# Side-chain swaps in a minibinder against a bacterial winged helix-turn-helix transcriptional regulator

Target sequence: MTPDAFVAIADPHRRYLLEELRRGPKTVGELASGLPVSRPAVSQHLKVLLDAGLVSAESQGTRRLYAVSGPGFLKLNIWLDQFWEG

Starting binder, 93 residues: SVDPADFSIPRHIGVFETNFLISRSVQREQAGLTGPAAKAAAAEEERNLAAFIALLKSGKATDEEIEAAIAKMPEEVREKLRRFVRLLEKKAQ

Computed backbone of the complex, before any changes:
Amino acid sequence: MTPDAFVAIADPHRRYLLEELRRGPKTVGELASGLPVSRPAVSQHLKVLLDAGLVSAESQGTRRLYAVSGPGFLKLNIWLDQFWEG
Amino acid sequence: SVDPADFSIPRHIGVFETNFLISRSVQREQAGLTGPAAKAAAAEEERNLAAFIALLKSGKATDEEIEAAIAKMPEEVREKLRRFVRLLEKKAQ
């Protein structure tokens, strides 16, 4: 899980998405407006982040809102502290 | 699978920066630090982090410059920043 989260966060486009989601929950469309990649590519990046536990998704009717997973990042932060020390 | 230990220095720097930003944001939210003063403090911290990261990316920063940049950060995060600098120095060998 945590090495997968490290790999997930290593991609620059995925880091941009995470930093945008830090400012609040967003849809794929809102996130895609800031990247020079297709909307399906953004959706795939979000799936990688979701599968790695770094984001969560909630459906509001036809809207799907993504948000940072606080618990996922706490796990990653603990792992990174140990990994970078040793 | 990919071993994080094999990642380049630029990748480690990027991961460190994003994780730091988000973890601090999560910590501030959990502590209820959401008012204007807290947002101003967060913005200052983020500017100081960006300056620290820029020094690391330059490849030319002196130990004195790095320590000065760390000193602008809150006390509670300074050792984490120092540990990361030591890791980068070890990888550069």

The site on the regulator was mostly helical. A hydrophobic surface included Phe6, Ile9, Leu18, Phe73, Leu80, Phe83 and Trp84, with charges supplied by Arg15, Glu19 and Arg22 in one region and Asp81 and Glu85 near the C-terminus. The binder laid helix 1 across this surface, supported by its N-terminal loop and helices 2 and 4.

All structures and effects described here were computed, and none was confirmed by experiment. Each trial altered the running best, initially the starting binder, and was compared with it.

## Helix 1 and its surroundings

In trial 1, p.Glu46Gln made predicted affinity much lower. Binder Glu46, on helix 2, had formed a salt bridge with target Arg22, and with glutamine the complex could not be modelled reliably. Since the two side chains are similar in size, the missing charge was the likely cause.

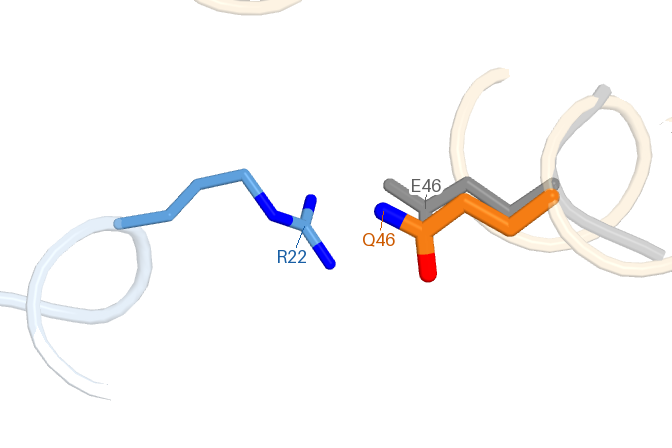
The p.Glu46Gln swap laid onto the earlier pose, with the old side chain gray, the new one orange and target Arg22 blue. Only one of the repeated predictions is pictured each time, with dashes for its possible hydrogen bonds; the discussion ignores those that don't recur across predictions.

Trial 2, p.Ile22Phe, sent computed binding sharply down. The helix 1 isoleucine had nestled against target Leu18, Arg22 and Phe73, whereas the variant found no dependable placement. An aromatic ring may have been too bulky for that space.

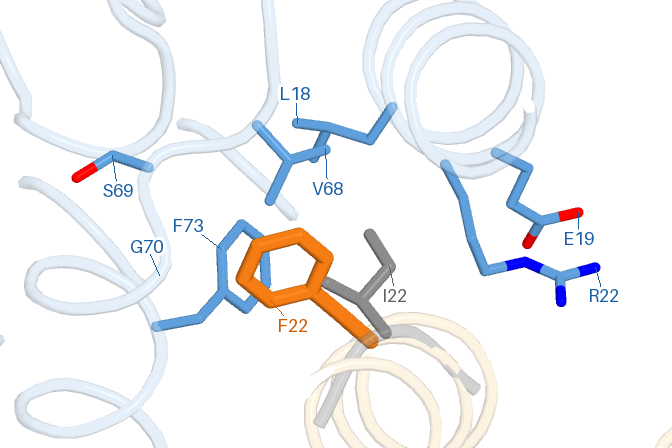
The p.Ile22Phe swap on the earlier pose, near target Leu18, Arg22 and Phe73.

With p.Phe16Ile, trial 3 was predicted to bind far more weakly. Binder Phe16 had rested against target Trp84, and no trustworthy complex emerged after the swap. Isoleucine kept the hydrophobicity but probably lacked the ring's reach and flat face.

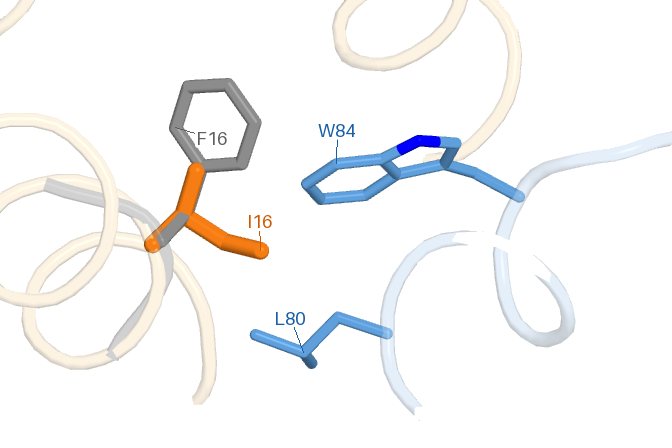
The p.Phe16Ile swap beside target Leu80 and Trp84.

Trial 4, p.His12Lys, left predicted affinity about the same and was not kept. Histidine had touched target Phe6 and Phe83 and hydrogen-bonded to Trp84; lysine simply lay against Trp84. The binder's N-terminal region lost some contacts and gained others, including Val2 against target Phe6, which may have compensated.

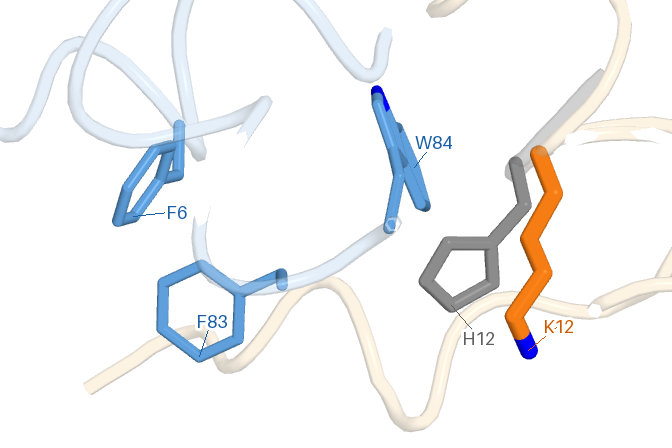
The p.His12Lys swap with target Phe6, Phe83 and Trp84.

For p.Ala5Ile/p.Arg83Tyr in trial 5, the predicted effect was negative. Binder loop residue 5 moved from target Phe83 to Phe6, while residue 83, on helix 4, left target Glu85 and only grazed Trp84. Binder Pro4 and Phe7 also lost hydrophobic contacts. A displaced loop could explain this, though neither swap was tested alone.

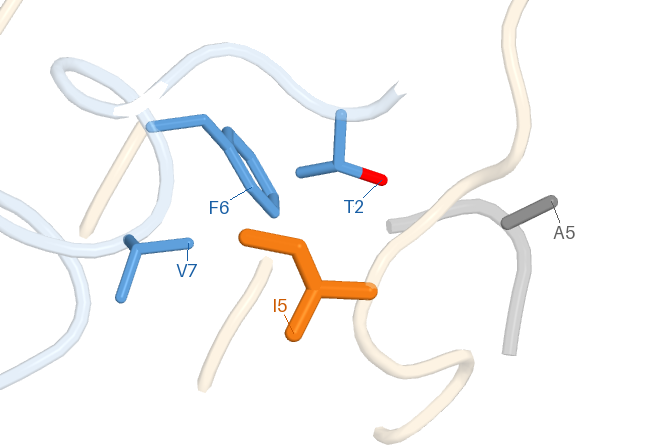
The p.Ala5Ile swap near target Thr2, Phe6 and Val7, with the old binder laid onto the new pose.

Trial 6, p.Thr18Glu, was predicted to diminish binding greatly. On helix 1, Thr18 had fitted among target Ile9, Arg15, Leu18 and Glu19, hydrogen-bonding to that glutamate. The variant's placement was uncertain, plausibly because a longer, acidic side chain would crowd the site and repel target Glu19.

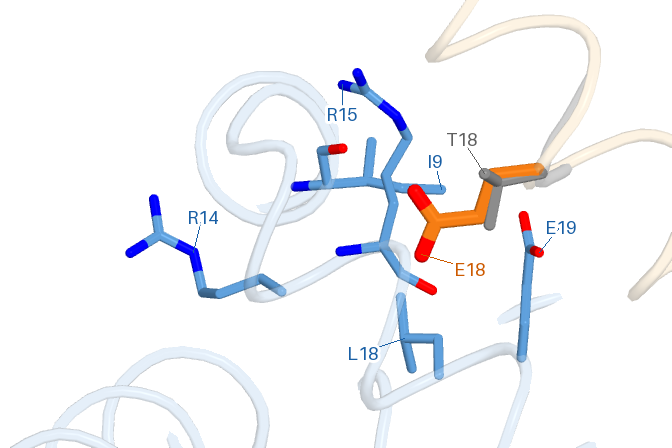
The p.Thr18Glu swap on the earlier pose, among target Ile9, Arg15, Leu18 and Glu19.

In trial 7, p.Gly14Asn brought computed binding down steeply. Binder Gly14 had only brushed target Arg15, and the variant gave no reliable complex, so the contacts explained little. Perhaps helix 1 passed too close to the target to accommodate asparagine.

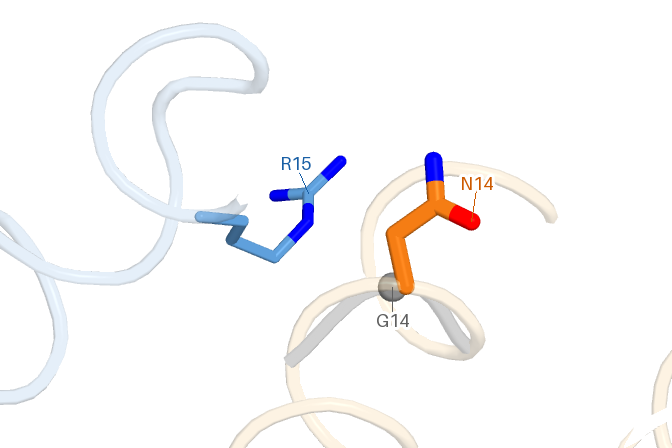
The p.Gly14Asn swap on the earlier pose, beside target Arg15.

Trial 8, p.Thr18Asn, had much lower predicted affinity, again without a convincing pose. Asparagine is neutral, so repulsion could not explain both results at this position. More likely, threonine's compact pairing of methyl and hydroxyl groups suited a spot offering both target Leu18 and Glu19. The starting binder remained the running best.

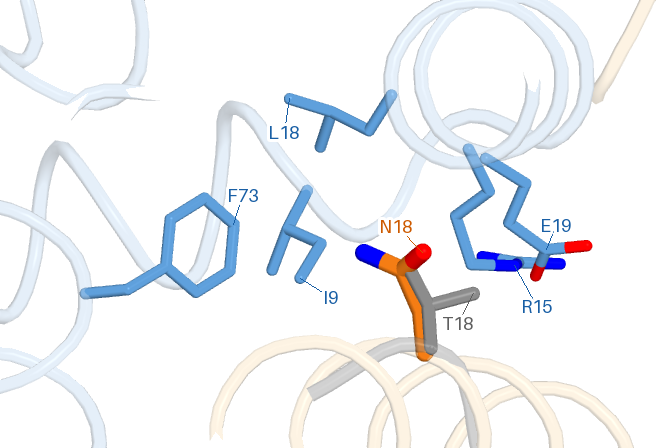
The p.Thr18Asn swap on the earlier pose, with target Ile9, Leu18, Glu19 and Phe73.

## The surfaces around target Arg22 and Trp84

Trial 9, p.Ala50Arg, was predicted to bind far more tightly and became the running best. Alanine on helix 2 had made no consistent contact, but arginine reached target Glu19 to form a salt bridge. That apparently outweighed the nearby positive charges of target Arg22 and Arg23. Helix 1 also engaged target Arg22 differently: binder Leu21 gained packing and a backbone hydrogen bond, and binder Ser25 exchanged packing for a hydrogen bond.

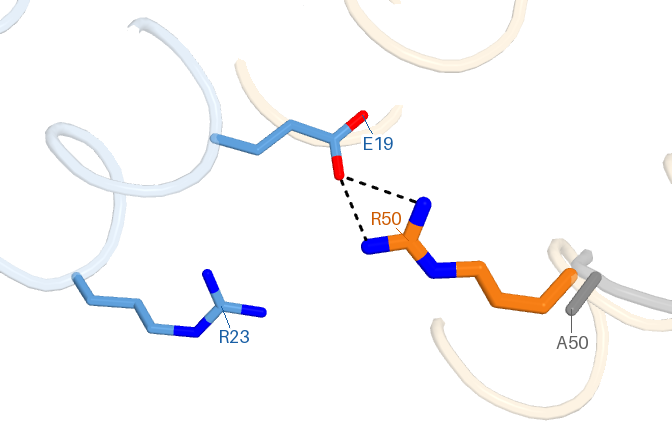
The p.Ala50Arg swap with target Glu19 and Arg23.

With p.Leu87Phe in trial 10, computed binding went up, and the swap was carried forward alongside Arg50. On helix 4, leucine had met only target Trp84, while phenylalanine reached Phe83 as well. The broader ring presumably covered this aromatic patch more fully.

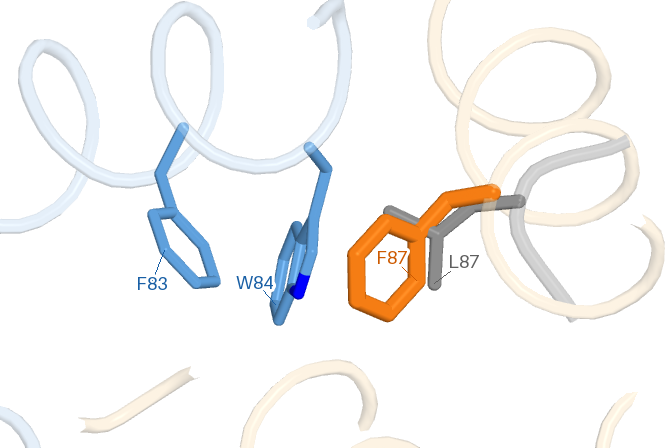
The p.Leu87Phe swap beside target Phe83 and Trp84.

Trial 11 repeated p.Ile22Phe on this running best, and predicted affinity was much lower. This time a pose could be inspected: the ring touched target Leu18, Arg22, Val68 and Phe73, just as isoleucine had. Despite some gains elsewhere, binder Thr18 lost its contact with target Leu18 and its hydrogen bond to Glu19, and binder Leu21 lost its backbone bond to target Arg22. The ring seemed to fit at its neighbours' expense.

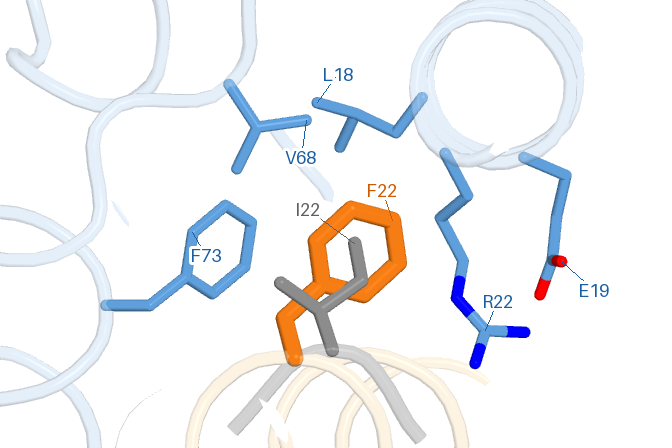
The p.Ile22Phe swap among target Leu18, Glu19, Arg22, Val68 and Phe73.

In trial 12, p.Ser25Asp/p.Lys90Arg was predicted to boost binding, and both swaps joined the running best. Binder Asp25 replaced a hydrogen bond to target Arg22 with a salt bridge. On helix 4, Lys90 had hydrogen-bonded to the target backbone at Gly86, whereas Arg90 did so at Trp84 and Glu85. Binder Arg83 gained a salt bridge with target Glu85, although binder Leu21 lost its backbone bond. Either swap, or both, could have supplied the gain.

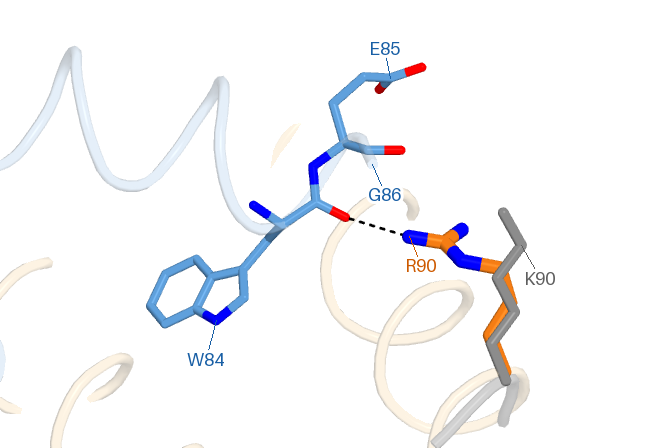
The p.Lys90Arg swap with target Trp84, Glu85 and Gly86.

## The face of helix 1 and its flanks

Trial 13 combined p.Val15Met/p.Ile22Gln, and the predicted effect was strongly negative. Binder Val15 had sat among target Phe6, Ile9, Ala10, Leu80 and Trp84, and binder Ile22 against target Leu18, Arg22, Val68 and Phe73. The variant could not be placed with confidence. Methionine might have overfilled one pocket, or glutamine brought an unsatisfied amide into the other; the two could not be separated.

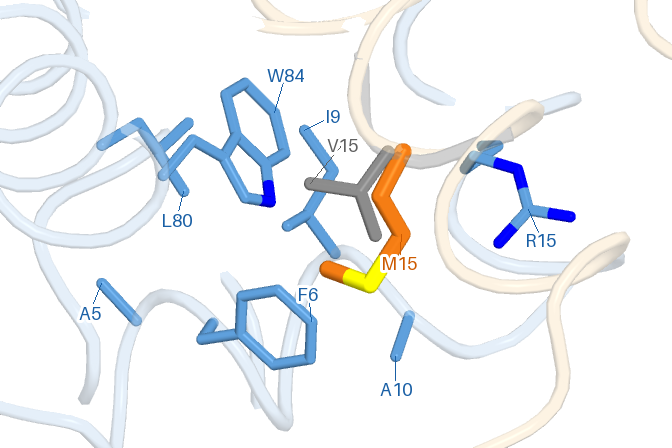
The p.Val15Met swap on the earlier pose, among target Phe6, Ile9, Ala10, Leu80 and Trp84.

After p.Ser23Ala in trial 14, computed binding was essentially unchanged, so serine stayed. Both side chains touched target Asn77 from helix 1, suggesting that the hydroxyl contributed little.

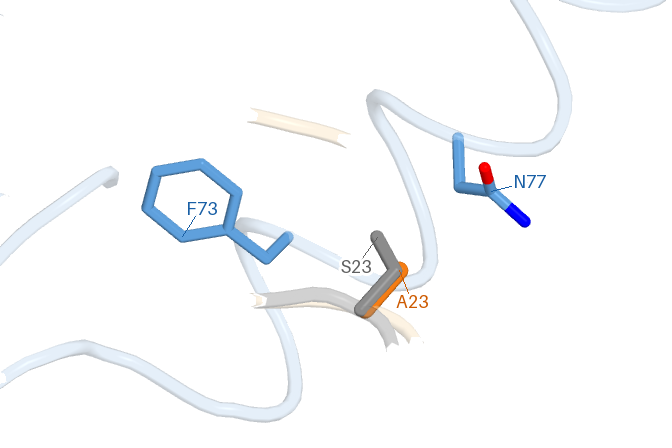
The p.Ser23Ala swap near target Phe73 and Asn77.

Trial 15, p.Arg83His, had a roughly neutral predicted effect and was not adopted. Histidine still touched target Glu85 but gave up arginine's salt bridges to Asp81 and Glu85 and its contact with Trp84. Binder Arg90 also lost its bond to the target backbone at Glu85. The contacts did not explain this tolerance, although salt bridges exposed to water often add little net stability.

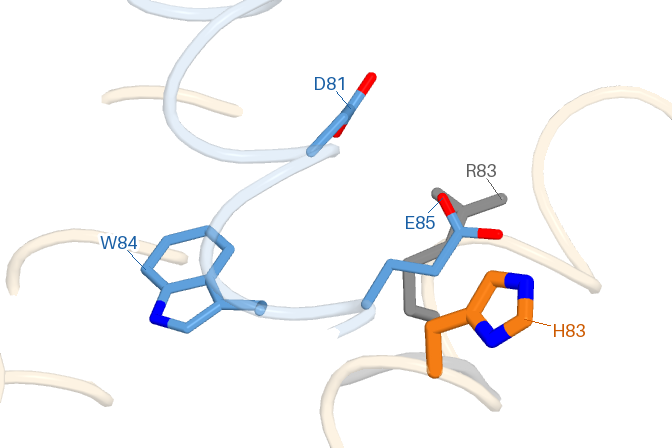
The p.Arg83His swap with target Asp81, Trp84 and Glu85.

In trial 16, p.Phe7Tyr was predicted to bind about as tightly, and phenylalanine was retained. This loop residue kept its contacts with target Phe6 and Ala10 while losing Val7. The ring common to both side chains probably did most of the work.

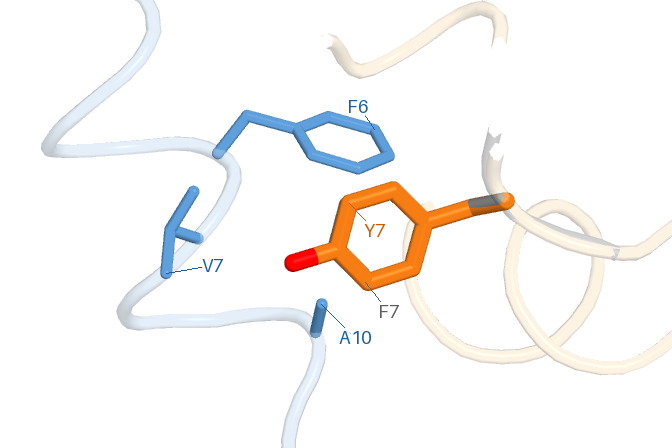
The p.Phe7Tyr swap beside target Phe6, Val7 and Ala10.

Trial 17, p.Asn19Leu/p.Phe87Asp, drove computed binding far down. Binder Asn19 had hydrogen-bonded to target Asn77 and touched Leu80; leucine lost that bond and met target Ile9, Phe73, Leu76, Trp79 and Leu80 in a shifted pose. Binder residue 87 kept target Phe83 but lost Trp84. The missing hydrogen bond, a carboxylate against the aromatic patch, or both may have been responsible.

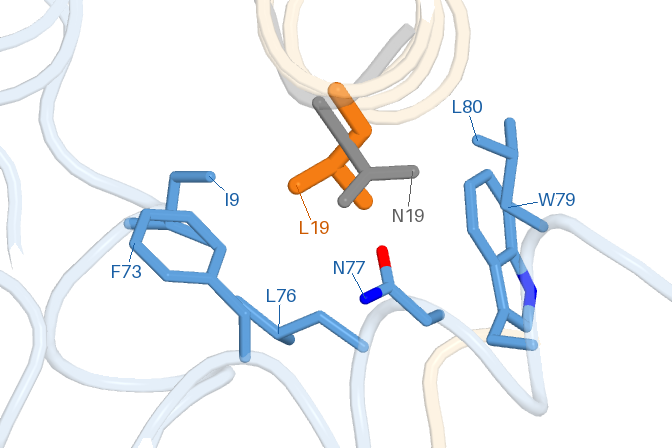
The p.Asn19Leu swap among target Ile9, Phe73, Leu76, Asn77, Trp79 and Leu80.

## The interface as a whole

The best design came from trial 12 and carried p.Ser25Asp/p.Ala50Arg/p.Leu87Phe/p.Lys90Arg. Its interface was modelled with confidence, and its predicted affinity was much higher than the starting binder's.

Final sequence: SVDPADFSIPRHIGVFETNFLISRDVQREQAGLTGPAAKAAAAEEERNLRAFIALLKSGKATDEEIEAAIAKMPEEVREKLRRFVRFLERKAQ

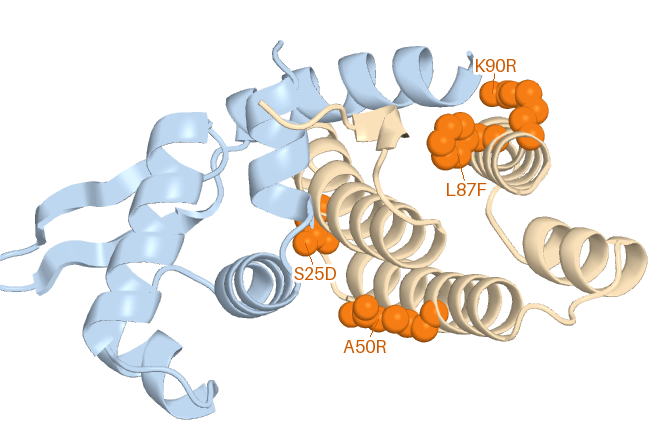
The final complex, with the target pale blue, the binder pale orange and side chains that differ from the start as orange spheres.

The predictions favored a closely fitted helix 1, with glycine at binder position 14, an aromatic ring at 16, threonine at 18 and isoleucine at 22. Binder Val15 in the hydrophobic centre and Asn19 facing target Asn77 also looked worth keeping, though each was changed only in a pair.

Around that helix, they favored complementary charges and aromatic cover: an acid at binder position 46 for target Arg22, arginine at 50 for target Glu19, and phenylalanine at 87 over target Phe83 and Trp84. Binder Asp25 and Arg90 helped when introduced together, while positions 7, 12, 23 and 83 each tolerated the single swap tried. The changes to avoid, on these predictions, were enlarging the snug helix 1 side chains, removing the ring at 16 and neutralizing the acid at 46.